Target, the chemotaxis protein CheB from Hyphomicrobiales: MSGFAIVVIGASLGGVHALQELAAGLNPRTPAAFFVVQHIGRHPSVLPAILNRCCALPVMHACNGQTFRAGHIYVAPPDHHLLLKQHEICLSRGPRENFARPAIDPLFRSAACGYGPKVIGVLLTGRLSDGAAGLHEIRERGGLAIVQHPVEARR

Starting binder, a nanobody (VHH): QVQLQESGGGLVQAGGSLTLSCAVSGLIDFIQAVGWFRQAPGKEREFVAAILWSSGRTYYTDSVKGRFTISRDNAKNTVFLQMNSLKPEDTAVYYCAAGLLGILSTLGRGSAYNYWGQGTQVTVSS

The site on the target combines hydrophobic strand residues (A5, V7, I120, V122, I146), a helix carrying E21 and G25, the loop that follows it, and the polar strand residue Q148. Binder F30 in CDR1 and L101 in CDR3 rest on the hydrophobic patch, while binder residues 103 to 105 gather around target E21. Numbering is sequential along each chain, with no antibody scheme.

All structures here are predicted, and effects on binding are computed from them rather than measured. Each variant is compared with its parent, the best design so far.

## Variant 1: positions 105 and 109

Mutating S to T at position 105 and R to P at position 109 is predicted to be very harmful. In the parent, S105 hydrogen-bonds to target E21 and R109 to the backbone of target H149. The variant cannot be placed reliably, so its contacts are unknown. Proline cannot reproduce arginine's bond, and either mutation might constrain CDR3.

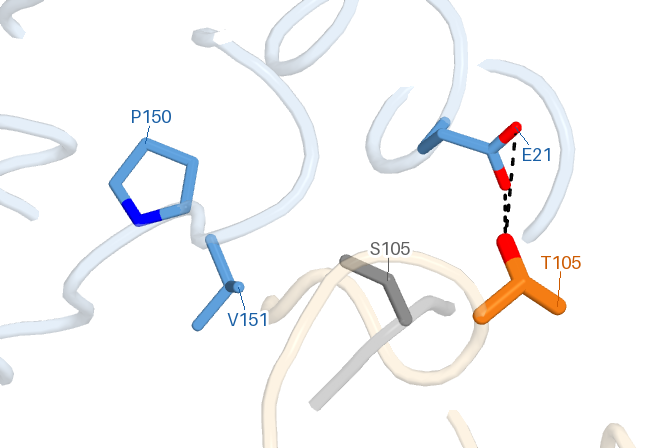
S to T at position 105 beside target E21, P150 and V151, with the old side chain gray, the new one orange and target residues blue. Throughout, dashed lines are the polar contacts of just the one model drawn; the description keeps to bonds found in a majority of the models.

## Variant 2: positions 102 and 114

With G to E at position 102 and N to F at position 114, predicted binding is greatly reduced. Binder G102 originally grazes target E21, L22 and Q148, and N114 lies against target I146. No dependable complex emerges. A glutamate near target E21 could bring both crowding and charge repulsion, though the phenylalanine may share the blame.

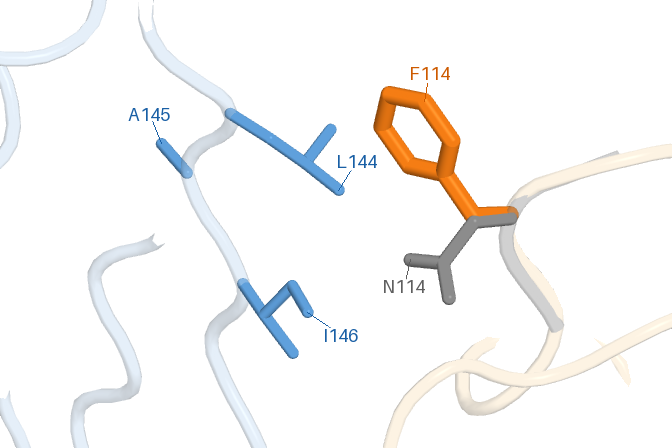
N to F at position 114, laid onto the parent's pose, with target L144, A145 and I146.

## Variant 3: positions 29 and 102

The variant with D to G at position 29 and G to A at position 102 is inferior by the score. Binder G29 keeps a backbone hydrogen bond to target T30 but loses target N27 and P31. A102 only brushes target Q148, and its neighbour L101 leaves target V7. Even a methyl group may disturb this part of CDR3.

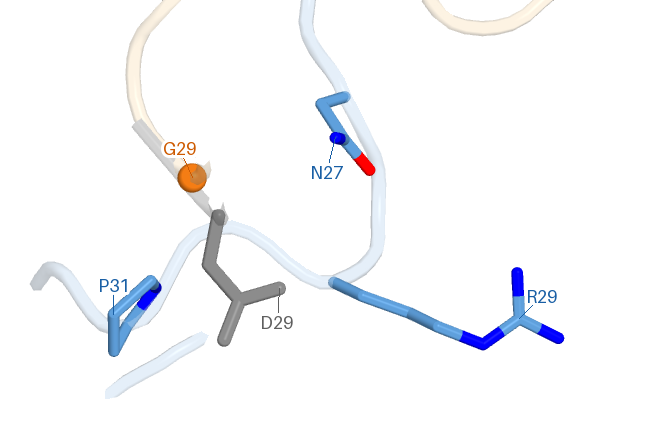
D to G at position 29, with target N27, R29 and P31.

## Variant 4: positions 32 and 105

Changing Q to N at position 32 and S to R at position 105 reduces predicted binding. The shorter N32 loses the hydrogen bond to the backbone of target G25. R105 forms a salt bridge with target E21, but the binder backbone at 104 and 105 stops bonding to that residue, and binder T106 and R109 lose their hydrogen bonds too. The charge pair apparently cannot repay these losses.

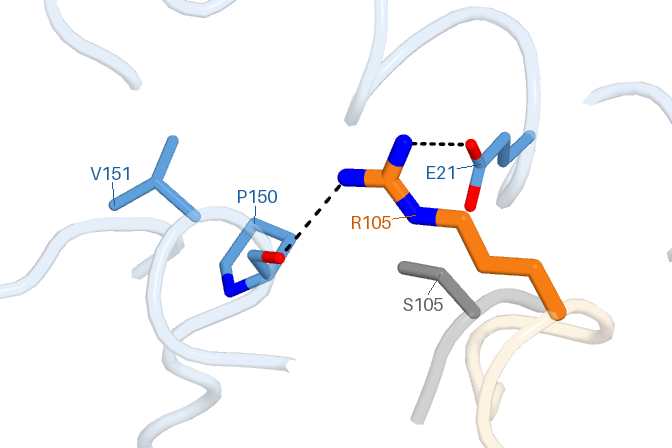
S to R at position 105, with target E21, P150 and V151.

## Variant 5: positions 54 and 103

Together, S to R at position 54 and I to H at position 103 are predicted to be strongly harmful. The parent's S54 sits against target N27, and I103 fits among target E21, L124, Q148 and P150. The new complex is too uncertain to read. A long arginine or a rigid imidazole ring may be hard to accommodate.

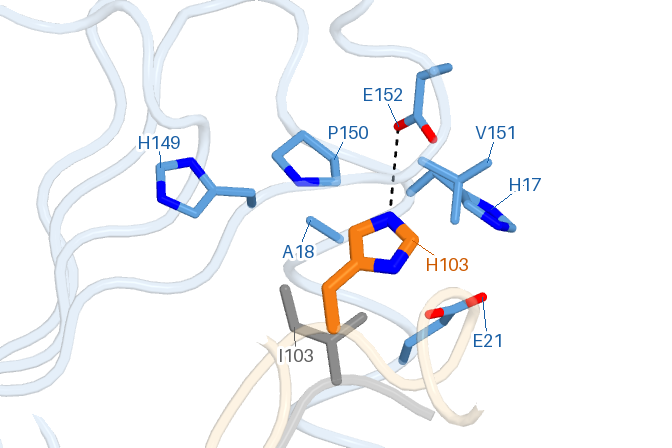
I to H at position 103, with target residues including A18, E21 and P150.

## Variant 6: positions 103 and 105

I to K at position 103 with S to N at position 105 is far inferior by the score. Both original residues contact target E21, and the variant has no trustworthy placement. Lysine might seem a good partner for that glutamate, but the nonpolar target L124 and P150 beside position 103 may make a charge costly.

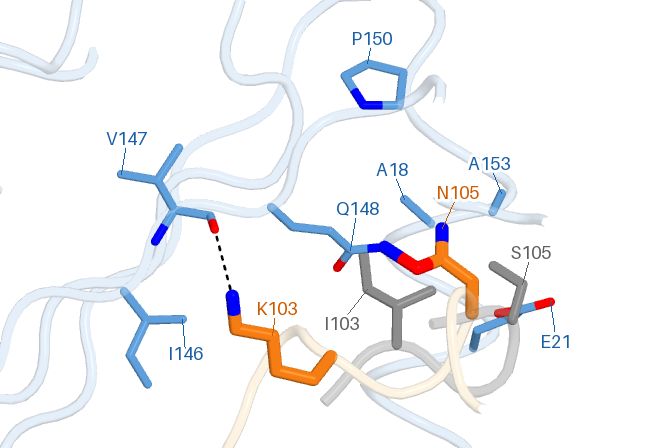
I to K at position 103 and S to N at position 105, with target residues including E21, Q148 and P150.

## Variant 7: positions 32 and 105

With Q to T at position 32 and S to N at position 105, predicted binding is improved, and both mutations are carried forward. T32 gives up the hydrogen bond to target G25. N105 keeps the backbone bond to target E21 and lies against it, replacing serine's side-chain bond. Elsewhere, binder L100 gains a backbone bond to target Q148, while L104 loses its own to target E21.

Neither mutation can be credited alone. Since N105 is acceptable here, lysine is the likelier culprit in variant 6.

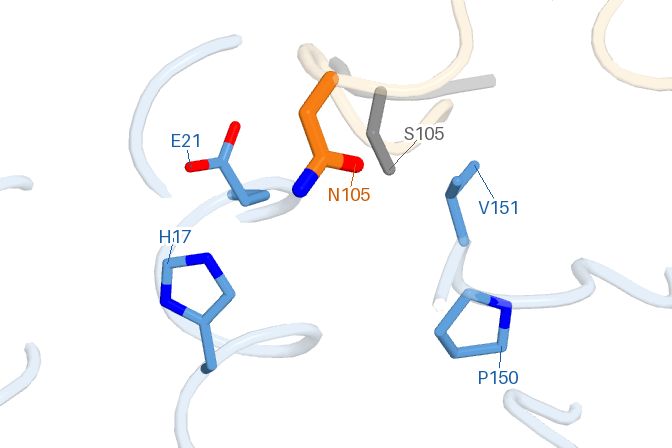
S to N at position 105, with target H17, E21, P150 and V151.

## Variant 8: positions 29 and 105

Mutating D to N at position 29 and N to G at position 105 sharply reduces predicted binding. N29 keeps aspartate's contacts with target T30 and P31. G105 retains only the backbone bond to target E21, while binder L104 comes away from target A24 and G25 and L100 loses its bond to target Q148. A side chain at 105 may help seat the loop on the helix.

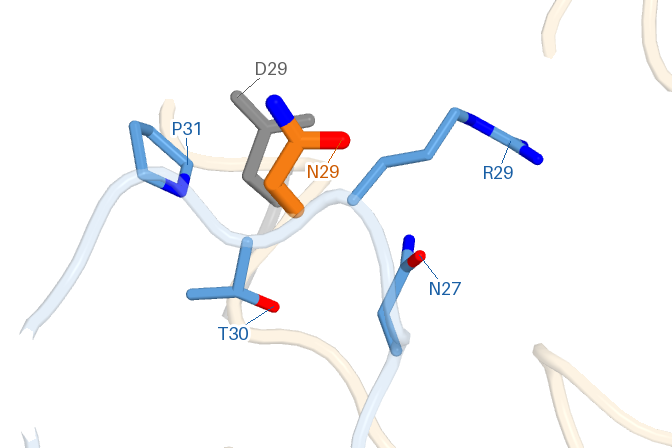
D to N at position 29, with target N27, R29, T30 and P31.

## Variant 9: positions 104 and 109

L to I at position 104 plus R to P at position 109 is predicted to be highly harmful. Leucine covers target E21, A24 and G25, whereas isoleucine only skims E21, perhaps because branching close to the backbone suits this helix surface poorly. P109 loses the bond to target H149 and finds no lasting contact in its place.

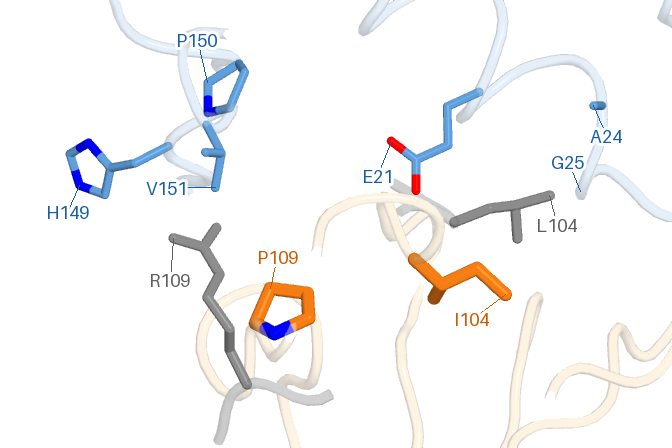
L to I at position 104 and R to P at position 109, with target residues including E21, A24, G25 and H149.

## Variant 10: positions 53 and 99

The variant with W to R at position 53 and G to V at position 99 is superior by the score and becomes the parent. Neither old residue holds a steady contact, and the new ones only just reach the target, R53 at N27 and V99 at Q148. The benefit may be indirect: binder L100 trades its bond to target Q148 for packing against target I146, and L101 regains target V7.

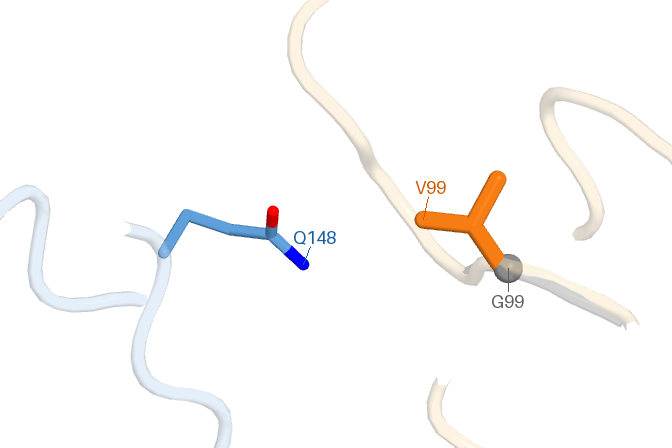
G to V at position 99, with target Q148.

## Variant 11: positions 101 and 102

After L to M at position 101 and G to A at position 102, predicted binding is much reduced. M101 keeps target V122 but exchanges target V7 for L22, and A102 makes only glancing contacts. Binder F30 loses target A32 and I103 loses target P150, though new contacts appear elsewhere. A102 has now featured in two unfavorable pairs, suggesting that glycine's size or flexibility matters.

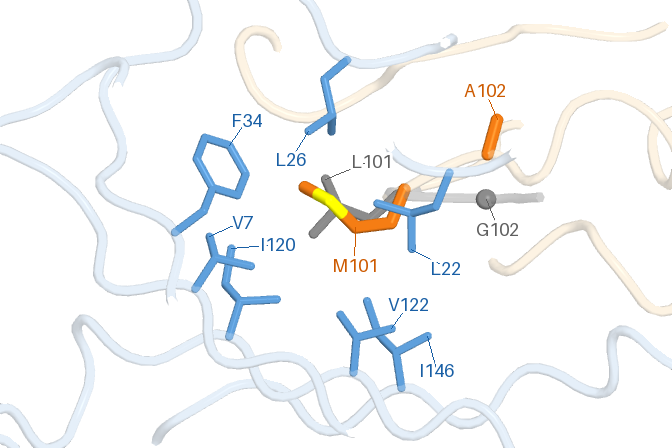
L to M at position 101 and G to A at position 102, with target residues including V7, L22 and V122.

## Variant 12: positions 99 and 115

V to P at position 99 and Y to R at position 115 give a far inferior design by the score. P99 loses valine's light touch on target Q148, and R115, like tyrosine, hardly meets target L144. These contacts do not explain so large an effect. Proline might alter the backbone at the base of CDR3.

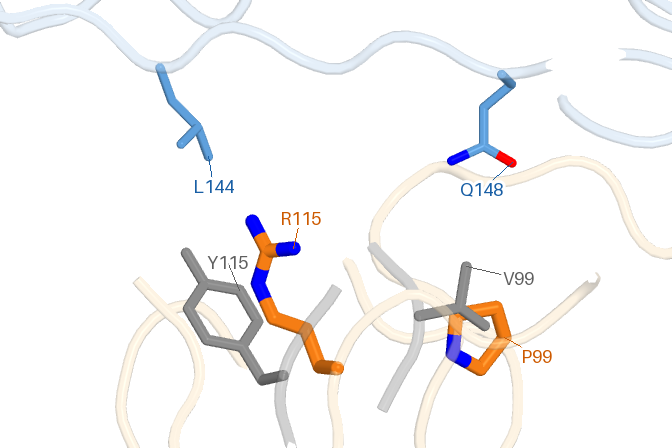
Y to R at position 115 and V to P at position 99, with target L144 and Q148.

## Variant 13: positions 54 and 103

Changing S to N at position 54 and I to Q at position 103 is predicted to be helpful, and both mutations are kept. Where serine made faint contact, N54 hydrogen-bonds to the backbone of target A24, G25 and L26. An amide plausibly suits this helix end, where backbone groups often lack partners.

Q103 gives up target L124 and P150, but rests against target A18 and E21 and hydrogen-bonds to target Q148. The backbone of binder L101 now bonds to Q148 as well. Either mutation could supply the gain.

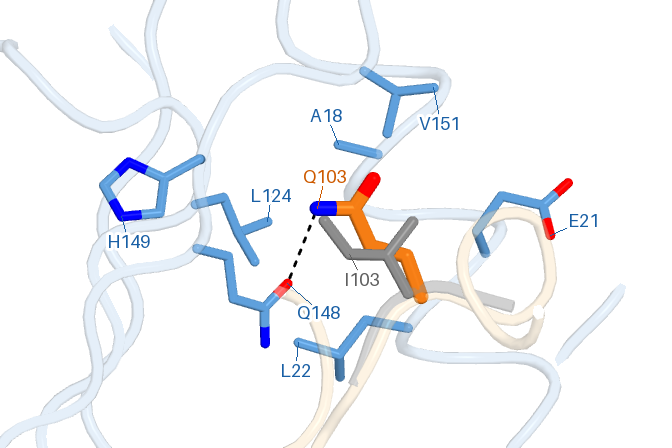
I to Q at position 103, with target residues including A18, E21 and Q148.

## Variant 14: positions 29 and 104

With D to I at position 29 and L to H at position 104, predicted binding is severely reduced. In the parent, D29 contacts target T30 and P31, while L104 lies across target E21, A24 and G25 and shares a backbone-to-backbone hydrogen bond with E21. The prediction settles on no reliable arrangement. Histidine may be a poor substitute for leucine's nonpolar surface, and losing aspartate may also matter.

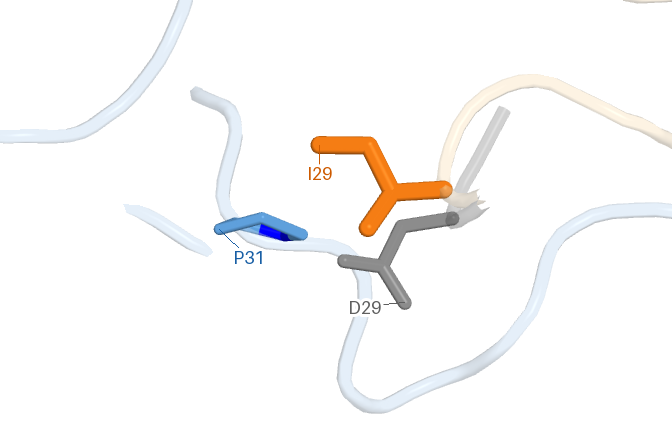
D to I at position 29, laid onto the parent's pose, with target P31.

## Variant 15: positions 102 and 105

G to P at position 102 combined with N to S at position 105 is predicted to be very harmful. P102 gains packing against target L22, G25 and L26 and a backbone bond to target Q148, but the binder shifts. S105 leaves target E21, and N54 loses its bonds to target A24 and L26. Filling space at one position seems to cost good contacts elsewhere.

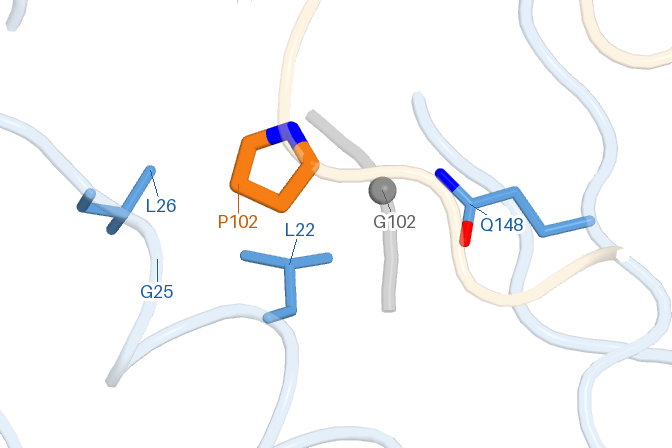
G to P at position 102, with target L22, G25, L26 and Q148.

## The resulting design and what the target favors

The best design is variant 13: QVQLQESGGGLVQAGGSLTLSCAVSGLIDFITAVGWFRQAPGKEREFVAAILRNSGRTYYTDSVKGRFTISRDNAKNTVFLQMNSLKPEDTAVYYCAAVLLGQLNTLGRGSAYNYWGQGTQVTVSS

It carries T32, R53, N54, V99, Q103 and N105. Its interface is confidently modelled, and predicted binding is greatly improved over the start.

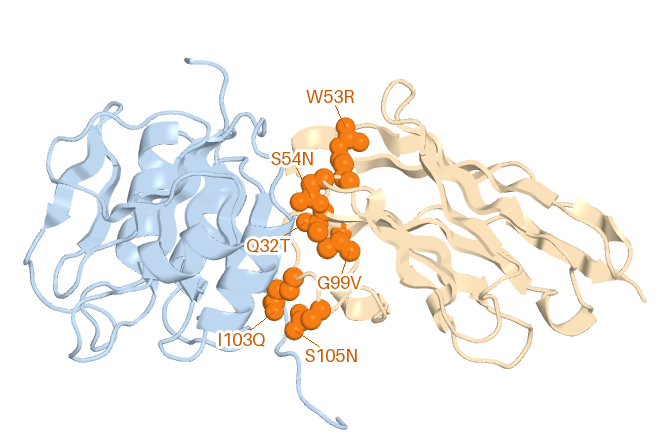
The final complex, with the target pale blue, the binder pale orange and side chains that differ from the start as orange spheres.

The predictions favor a binder with hydrophobic anchors: F30 on target A5, A32 and I120, L100 on target I146, L101 on target V122, and L104 on the target helix. Around these they favor neutral amides, with N54 at the target backbone from A24 to L26, Q103 at target Q148, and N105 at target E21. Binder D29 holds the target loop at T30 and P31, and G102 appears best left small.

Because mutations come in pairs, the warnings for single positions are inferences. The predictions argue against replacing binder D29, G102 or L104, against lysine or histidine at 103, against arginine or glycine at 105, and against proline at 99, 102 or 109.